Worked questions on a two-helix minibinder and a Nudix hydrolase

The target is ADP-ribose pyrophosphatase YjhB, a member of the NUDIX family from Caulobacteraceae; the sequence shown may be one domain of it. Nudix enzymes typically hydrolyse nucleoside diphosphates linked to another group. The binder is a 93-residue minibinder whose two helices, joined by a short loop, both face the target.

Target sequence: MAPSPTRNWRERIEPFTRPTFHTLARMTRGMTLGVRGLAVDGEGRILLVRHTYLPDWWLPGGGVDRGESLHDALVREMREETGLVLTGPATLLSIHSNEAHFRGDHVAVYLIRDFETGPASQHGEIAETGWFAPDALPDALSRGSRARLREYLDGVPADLRW

Starting design: HSDEEEEKEEEIEELKEEIEEIKEELKEAIKLLKALQSFMISVLAFRPQYSRKQFKERMKELAIQILVEKIAIILLILEIKEVKEELKEAKEQ

Structure prediction before any mutation:
């Protein structure tokens, strides 16, 4: 028998539920890019950040927005989080699959040697920034950041994963 | 009379099948809700991987879709109740 017209609520709400399927498909099948800056000062110290919402220290960085190159995103994230202003191009060191933690995500790491300092603009998200000697890195350093620093400092080939 | 009984039996069976179909929809809607909630937890845990813009957009989108999905679940539950009442009435004729 044909369904009652009074039971056609599915068609009436489909415009609101259809975006859910598309969103979940993008999040599970889509790819994202992130960048991380390995800034090294004249004394060989490494710039790290600690967020207000996580306990560990991280290499500064974040996601790449639509319309940005990876280098653009690096410039933006470094300024926002740390106040670091790049005065020359950064060098791409490595790209890592972050698939195990975030499906479809890849993270590019850049070496930054040419920079000046200025005011940071990320209020409330960054609890602390700091320059750390390679032999005095914080104990609470994120696993991915620690791995990249170890690779750089030891001069070994980068892992394929984050 | 025997034609009426045959039509009654067909109606009862159709209502039972409809209930089972709606129950399957409810199961899938709950699965989808759980996936959205799990993904929201993942976005929170991996906050540093997102730009500020990406994070705000993602959290807003997920919050809205979780709400919409909860509403769909409520509607499915109410529809099951409605069809069960129709089944009860069809059996009592």
């Amino acid at each position: 028998m044909a369904p009652s017209p009074t039971r056609n609520w599915r068609e009436r709400i489909e415009p609101f539920t259809r975006p859910t399927f598309h969103t979940l498909a993008r999040m599970t099948r889509g790819m994202t890019l992130g960048v991380r800056g390995l800034a090294v000062d004249g004394e060989g110290r490494i710039l790290l950040v600690r967020h207000t919402y996580l306990p560990d220290w991280w290499l500064p960085g974040g996601g790449v927005d639509r319309g940005e190159s990876l280098h653009d995103a690096l410039v933006r994230e470094m300024r926002e989080e740390t106040g670091l202003v790049l005065t020359g191009p950064a060098t791409l060191l490595s790209i890592h699959s972050n698939e195990a933690h975030f499906r479809g995500d890849h993270v590019a790491v850049y070496l930054i040697r040419d920079f000046e300092t200025g005011p940071a603009s990320q209020h409330g998200e960054i609890a602390e920034t700091g320059w750390f000697a390679p032999d005095a890195l914080p104990d609470a350093l994120s696993r991915g950041s620690r791995a990249r620093l170890r690779e750089y400092l030891d001069g070994v080939p980068a892992d394929l994963r984050w | 009379h025997s034609d009426e009984e045959e039509e009654k039996e067909e109606e009862i069976e159709e209502l039972k099948e409809e209930i089972e179909e709606i129950k399957e929809e409810l199961k899938e809607a709950i699965k989808l809700l759980k996936a959205l909630q799990s993904f929201m937890i993942s976005v929170l845990a991996f906050r540093p991987q997102y730009s500020r813009k990406q994070f705000k957009e993602r959290m807003k989108e997920l919050a809205i879709q979780i709400l919409v999905e909860k509403i769909a679940i409520i509607l499915l539950i109410l529809e099951i109740k409605e069809v069960k009442e129709e089944l009860k009435e069809a059996k009592e004729q």

The site has two parts. One is a mostly helical stretch near the start of the target, where greasy residues (W9, I13, F16, F21, L24, M27) alternate with threonines (T17, T20, T23) and arginines (R7, R10, R26). The other is a patch of loops and strands, rich in aromatics (Y53, W58, F102, W162), with G63, D65, H101 and E125 close by.

The starting design is modelled to meet the first part along both helices. E18 and E25 form salt bridges with R7 and R10, while L32, L36, F39, L62, V68, L75 and L76 supply nonpolar contacts. The end of helix 1, the loop and the start of helix 2 (F46 to Q54) meet the second part.

Every structure and every binding outcome below comes from computer prediction, not from a laboratory measurement. In each question a variant is compared with the baseline, meaning the best design so far, which at first is the starting design.

Is binding lost with F39R, L75I and L76I made together?
Result: Yes, binding is predicted to decline. In the baseline, F39 on helix 1 packs on the target's M27, and L75 and L76 on helix 2 pack on W9, with L75 also touching I13. The variant has no reliably modelled pose, so its new contacts cannot be read. Putting a charged arginine where a phenylalanine met a methionine may contribute, but the three substitutions are not separated. The baseline stays the starting design.

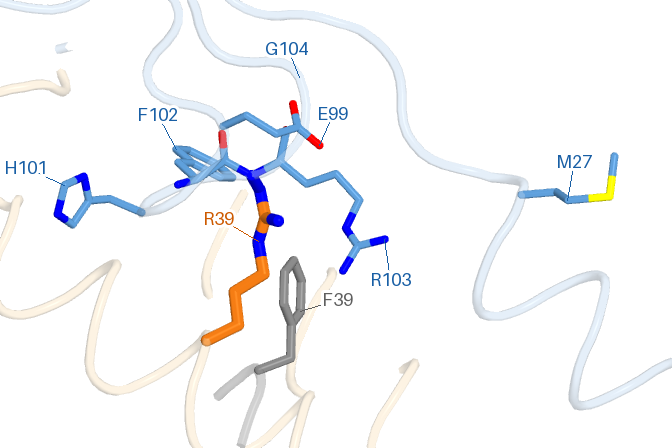
Close-up of F39R, with the old side chain in gray, the new one in orange and target residues including M27, H101 and F102 in blue. Here and below, any dashes link polar atoms that lie close in one sampled model; the text follows the consensus of the predictions, so the two can differ.

Can you tell me whether Q49F improves or worsens binding to the target?
Result: It improves binding, by prediction. Q49 lies near the end of helix 1, and its one listed contact is a hydrogen bond between its backbone and that of the target's G63. F49 packs on W58, N98, F102, V107 and W162. The likely reason is that a large aromatic side chain suits this largely aromatic and nonpolar pocket. Q49F is carried forward in the new baseline.

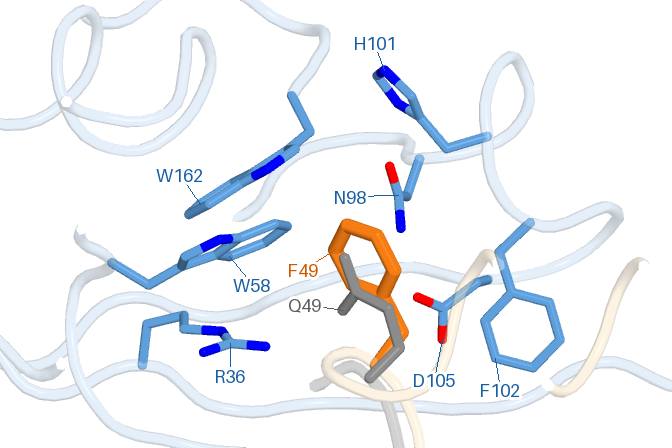
Close-up of Q49F, with target residues including W58, N98, F102 and W162.

Is Q65H likely to make the binder stickier toward the target?
Result: No, predicted stickiness is likely unchanged. Q65, on helix 2, packs on the target's T20 and T23 and hydrogen-bonds to both. H65 still packs on the two threonines, adds P19, and keeps a hydrogen bond to T20 but not to T23. Nearby, the binder's E61 loses its contacts with T23. Histidine is also polar and able to hydrogen-bond, which may be why the exchange is close to even. The baseline keeps Q65.

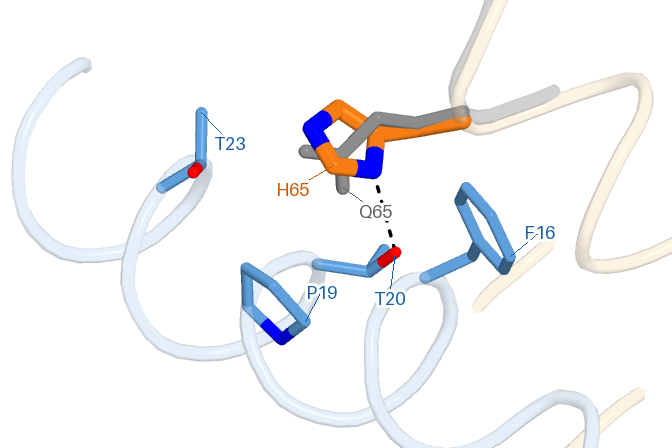
Close-up of Q65H, with target residues F16, P19, T20 and T23.

Does L36P weaken the interaction between the binder and the target?
Result: Yes, the predicted interaction weakens by a large margin. L36 sits in the middle of helix 1 and packs on the target's T20 and L24. With P36 there is no dependable model of the complex. Proline tends to break helices, so the damage probably reaches beyond the lost leucine contacts. The baseline is unchanged.

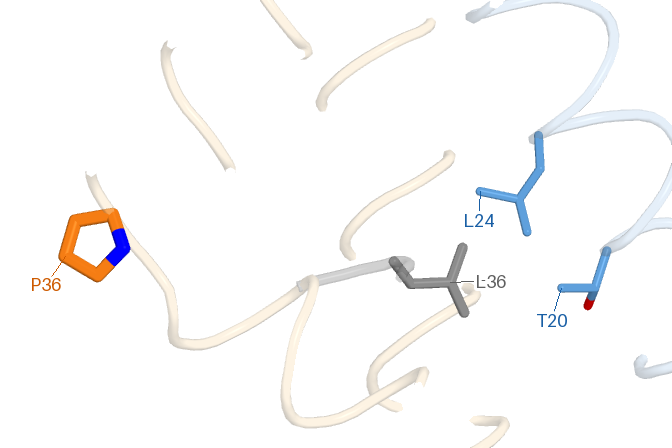
Close-up of L36P, the variant laid onto the earlier design's pose, with target residues T20 and L24.

A quick question: does F39W make the binder bind the target better?
Result: No, predicted binding stays about the same. In the current baseline F39 packs on the target's L24, M27 and T28. W39 holds L24 and M27 and gives up T28. One large aromatic replaces another, so the nonpolar character of the contact survives, which fits the flat outcome. F39 remains in the baseline.

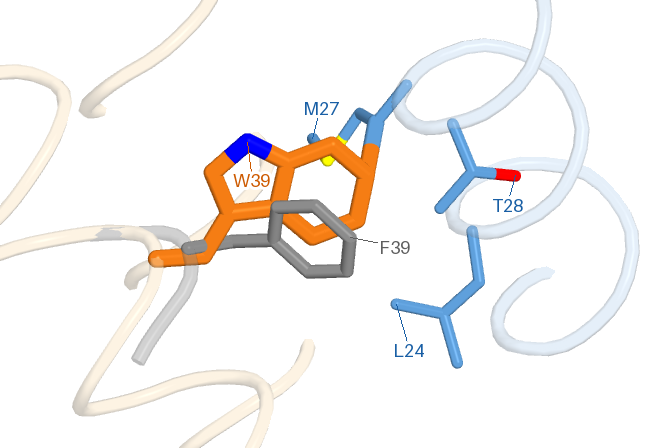
Close-up of F39W, with target residues L24, M27 and T28.

Do F39I, R52K and Q65H, made together, bring about stronger binding than that of the baseline?
Result: No; predicted binding matches the baseline. I39 keeps L24 and M27 but not T28, much as W39 does. R52, at the start of helix 2, packs on the target's H123, whereas K52 makes only a marginal approach to E125. H65 again adds P19, this time with hydrogen bonds to both T20 and T23. Elsewhere the binder's E69 gains packing on T20, while L32 loses T20 and E82 loses a hydrogen bond to T6. These small gains and losses may offset one another, though the set cannot show what each substitution does alone. None is carried forward.

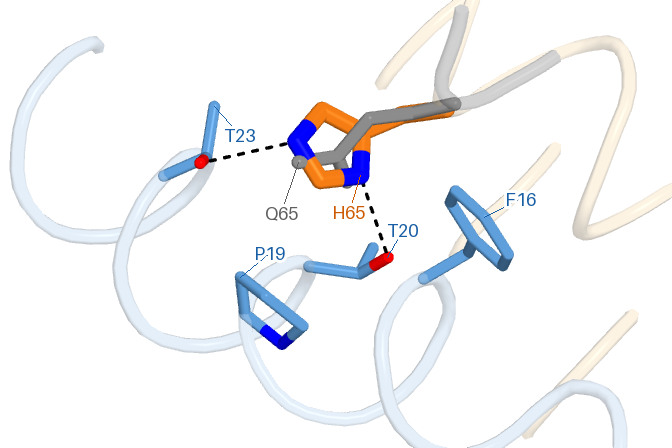
Close-up of Q65H in this variant, with target residues F16, P19, T20 and T23.

Is binding lost with E82A?
Result: No, it is predicted to be preserved. E82, well along helix 2, hydrogen-bonds to the target's S4 and T6. A82 has no polar side chain to do this and only just reaches T6, and E61 also loses a hydrogen bond to T23. The flat outcome suggests that these polar contacts contribute little to predicted binding. The baseline keeps E82.

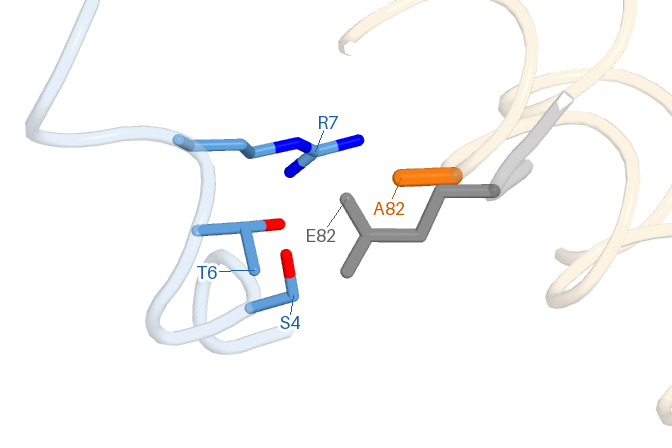
Close-up of E82A, with target residues S4, T6 and R7.

Can you tell me whether E25D, L32A and A35L together improve or worsen binding to the target?
Result: Neither; the prediction looks neutral. All three positions are on helix 1. E25 forms a salt bridge with the target's R10, and the shorter D25 has no steady contact. L32 packs on T20 and L24, while A32 touches F21 instead. A35 packs on L24, and the larger L35 packs on F21. On helix 2, E69 gains a hydrogen bond to T20 and E79 gains packing on W9, but Q65 loses its packing on T20 and T23, and E61 its hydrogen bond to T23. A larger side chain at 35 may make up for a smaller one at 32, but the set does not isolate this. The baseline stands.

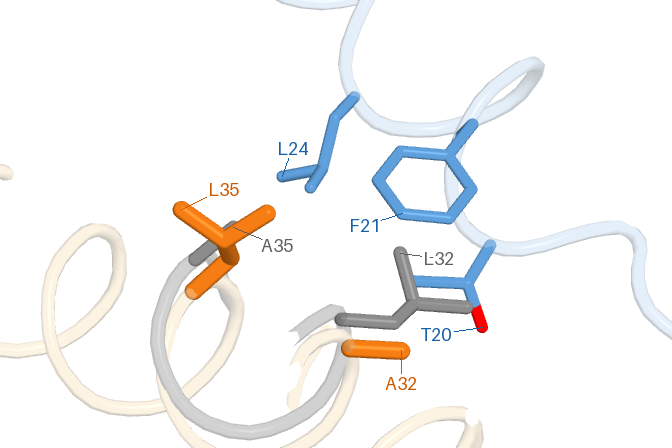
Close-up of L32A and A35L, with target residues T20, F21 and L24.

Is K53R likely to make the binder stickier toward the target?
Result: No, its predicted stickiness is likely unchanged. K53, near the start of helix 2, packs on the target's D65, and so does R53. Both side chains are long and positively charged, so either should suit an acidic neighbour. E61 loses its hydrogen bond to T23, with no visible cost. K53 stays in the baseline.

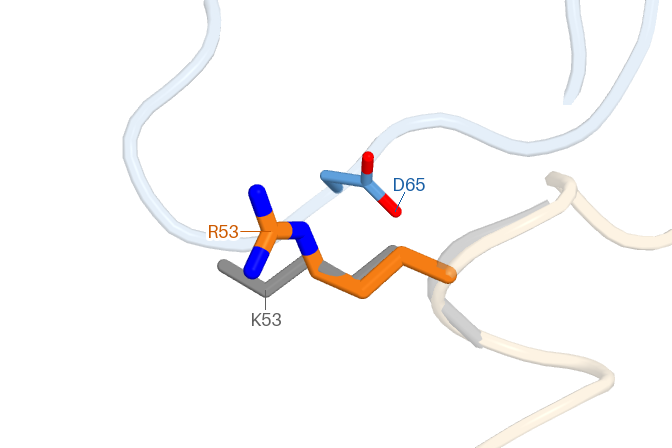
Close-up of K53R, with target residue D65.

Does F46N weaken the interaction between the binder and the target?
Result: No, the interaction is predicted to tighten. F46, toward the end of helix 1, packs on the target's H101. The side chain of N46 hydrogen-bonds to the backbone of H101 and also packs on F102, while P48 loses its contact with H51. A plausible reading is that a small polar side chain serves this spot better because it can pair with exposed backbone. F46N joins Q49F in the new baseline.

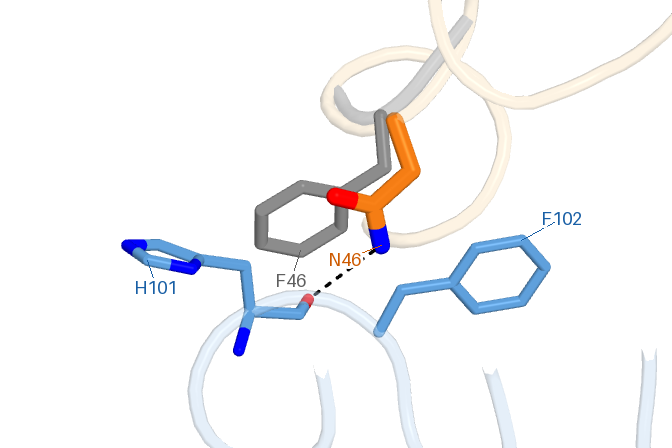
Close-up of F46N, with target residues H101 and F102.

A quick question: does E14A make the binder bind the target better?
Result: No, predicted binding stays about the same. E14 is on helix 1, ahead of the residues that meet the target, and neither E14 nor A14 has a steady contact with it. A side chain this far from the interface would be expected to matter little. The baseline keeps E14.

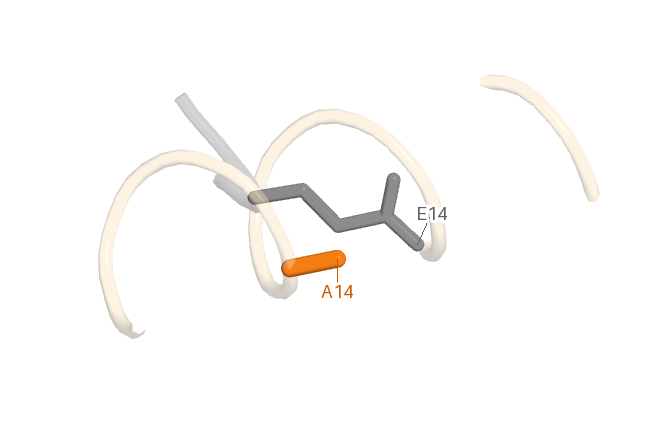
Close-up of E14A, where no target residue is close enough to be drawn.

Does L62P bring about stronger binding than that of the baseline?
Result: No, predicted binding weakens, and by a large margin. L62, on helix 2, packs on the target's M27. The model of the P62 complex is too uncertain to give contacts. As with L36P, a proline inside a helix probably disturbs the helix itself as well as removing a leucine. The baseline is unchanged.

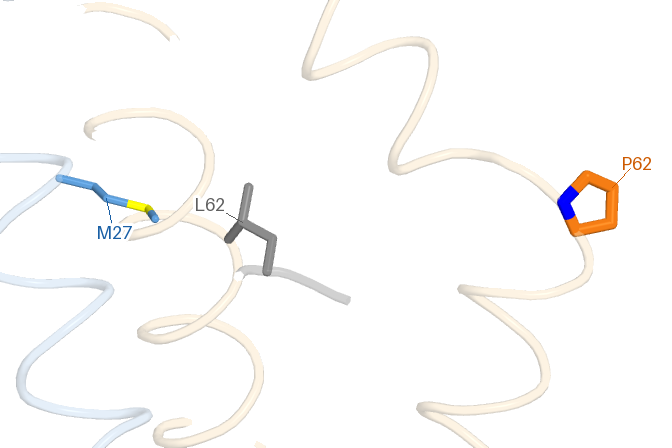
Close-up of L62P, the variant laid onto the earlier design's pose, with target residue M27.

Is binding lost with P48V?
Result: No, it is predicted to be preserved. P48, near the end of helix 1, packs on the target's Y53, L54 and W58, and its backbone hydrogen-bonds to R36. V48 keeps the backbone bond and the packing on L54 and W58, losing only Y53. Valine is also compact and nonpolar, which fits the even outcome. P48 remains in the baseline.

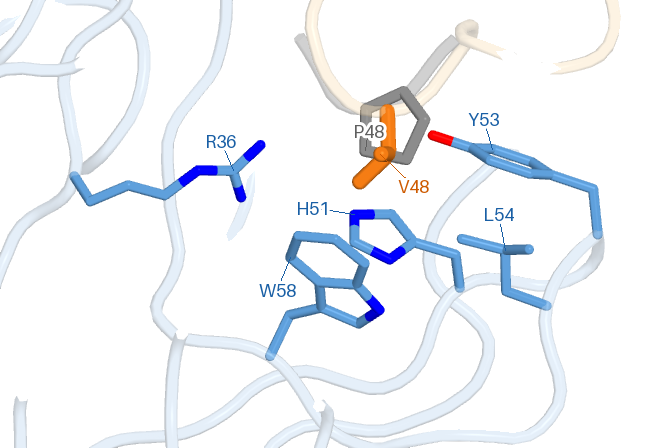
Close-up of P48V, with target residues including R36, Y53, L54 and W58.

Can you tell me whether R47G, Q65R and L75T together improve or worsen binding to the target?
Result: They worsen it, with a large predicted loss. R47, on helix 1, packs on the target's Y53 and forms a salt bridge with E125. On helix 2, Q65 meets T20 and T23, and L75 packs on W9 and I13. No trustworthy pose exists for the variant, so the replacements' contacts are unknown. Glycine has no side chain to replace the arginine's charge, and threonine is smaller and more polar than leucine; either could hurt, but the blame cannot be divided. The baseline is unchanged.

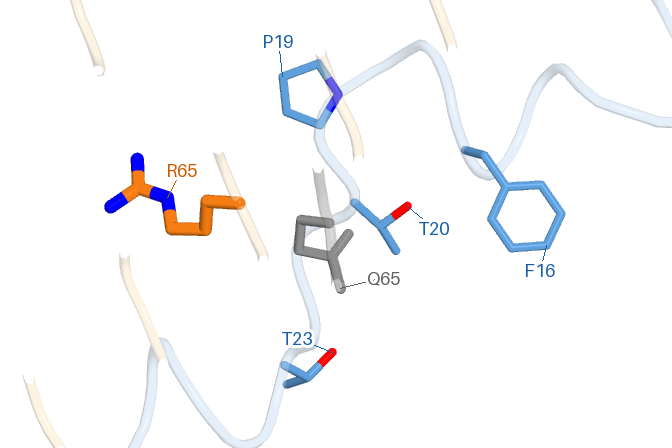
Close-up of Q65R, with target residues F16, P19, T20 and T23.

Are Q65H, E69L and A72Y together likely to make the binder stickier toward the target?
Result: Yes, likely stickier, with a large predicted gain. All three sit on helix 2. H65 packs on the target's P19, T20 and T23 and hydrogen-bonds to T20. E69 hardly reaches T20, while L69 packs on it. A72 is only marginally near W9 and I13, while Y72 packs on W9, T17 and F21. E18 gains packing on R7, L36 exchanges T20 for T23, L32 loses T20, and E61 loses its hydrogen bond to T23. The added nonpolar and aromatic surface probably helps. Q65H alone looked neutral in an earlier baseline, which hints that L69, Y72 or the combination matters more, but no variant separates them. All three are carried forward.

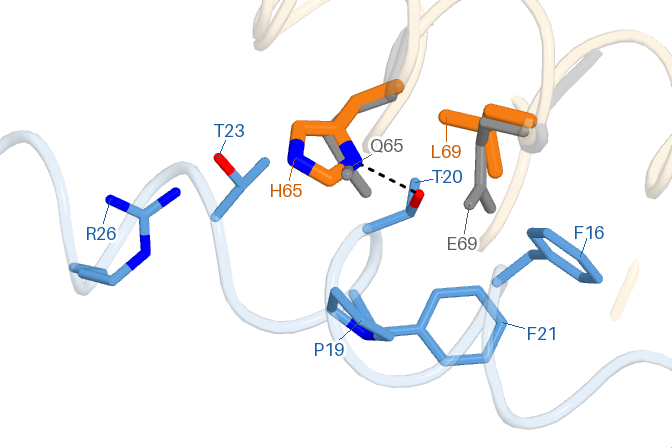
Close-up of Q65H and E69L, with target residues including P19, T20, F21 and T23.

Does L62Y weaken the interaction between the binder and the target?
Result: Yes, the predicted interaction weakens by a large margin. Y62 still packs on the target's M27, as L62 does. Around it, E61 loses its salt bridge with R26 and its packing on M27, and L36 loses T23, while H65 gains a hydrogen bond to T23 and L75 gains packing on I13. The bulkier tyrosine may disturb its neighbours, but the contacts do not fully account for so large a drop. L62 stays in the baseline.

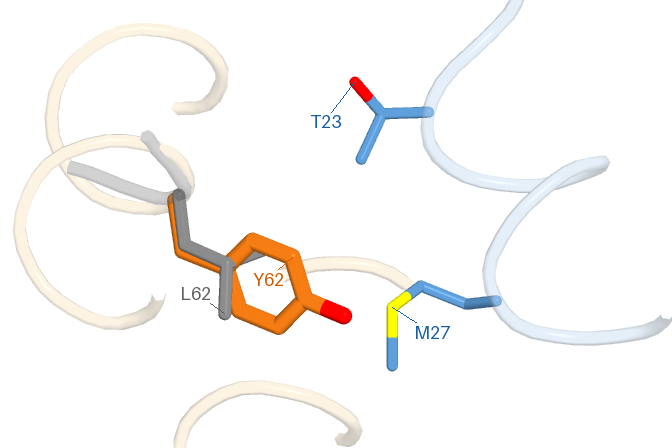
Close-up of L62Y, with target residues T23 and M27.

A quick question: does R52T make the binder bind the target better?
Result: No, predicted binding stays about the same. R52, at the start of helix 2, packs on the target's H123 and forms a salt bridge with E125. T52 is shorter and uncharged, and hydrogen-bonds to Q122 instead. One polar contact replacing others may explain the even result. The baseline keeps R52.

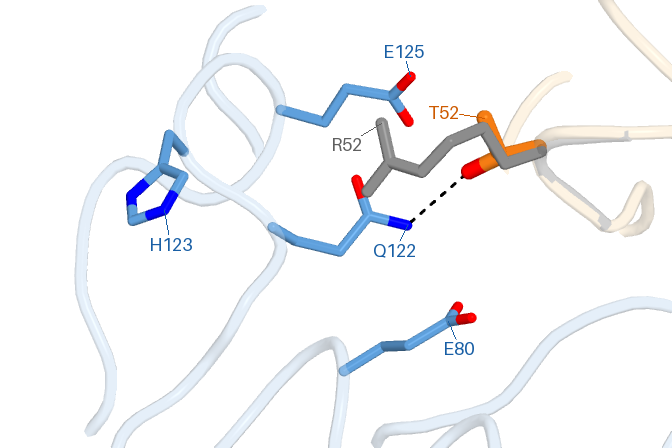
Close-up of R52T, with target residues E80, Q122, H123 and E125.

Do F39V, F49H and E82R, made together, bring about stronger binding than that of the baseline?
Result: No, predicted binding weakens by a large margin. V39 keeps L24 but loses M27 and T28. H49 keeps W58, F102 and the backbone bond to G63, but loses N98, V107 and W162. E82 contacts T6, whereas R82 lies close to the target's R12, a pairing of like charges. E18 shifts its salt bridge from R7 to R12 and gains contacts with W9, E25 loses its salt bridge with R10, and L36 loses T23. Less nonpolar contact and the clash of charge could both contribute, but the three substitutions are not separated. The baseline is unchanged.

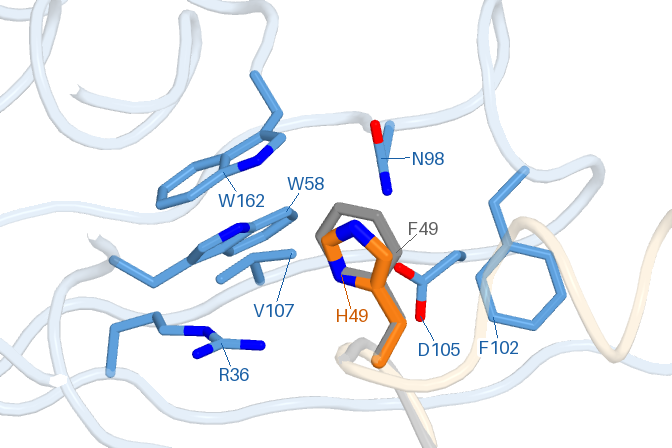
Close-up of F49H, with target residues including W58, N98, F102, V107 and W162.

The best design is therefore the one carrying F46N, Q49F, Q65H, E69L and A72Y, and it is predicted to bind far better than the starting design.

Final design: HSDEEEEKEEEIEELKEEIEEIKEELKEAIKLLKALQSFMISVLANRPFYSRKQFKERMKELAIHILVLKIYIILLILEIKEVKEELKEAKEQ

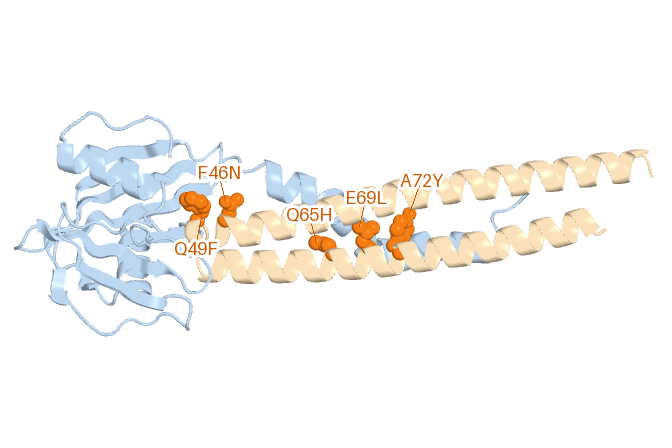
The whole final complex, with the target in pale blue, the binder in pale orange, and side chains that differ from the start as orange spheres.

What does this target want from a binder? At position 49 the predictions favor a large aromatic, phenylalanine, set among W58, N98, F102, V107 and W162; histidine there appeared only in a losing set. At 46 they favor a small polar residue, asparagine, that can bond to the backbone of H101. Along helix 2, leucine at 69 and tyrosine at 72 extend the nonpolar contact with T20, W9, T17 and F21, though their gain was seen only together with H65. Position 65 accepts glutamine or histidine about equally when tested alone.

Position 39 wants a nonpolar side chain against L24 and M27: tryptophan held even alone, and isoleucine did so within a set, while arginine and valine appeared only in losing sets. Leucine is the safe choice at 62, where both proline and tyrosine cost a great deal, and at 36 proline should be avoided. Leucine at 75 is also worth keeping, since isoleucine and threonine there came only in losing sets, though neither was tested alone.

Other positions are more forgiving. Valine at 48, arginine at 53, threonine at 52 and alanine at 82 all left predicted binding about level. Acidic residues at 18 and 25 suit the target's R7 and R10, but their worth is not settled: 18 was never changed, and aspartate at 25 was neutral within a set. The predictions favor filling the aromatic pocket and the greasy helical face first, keeping prolines out of the middle of both helices, and being wary of positive charge near the target's arginines.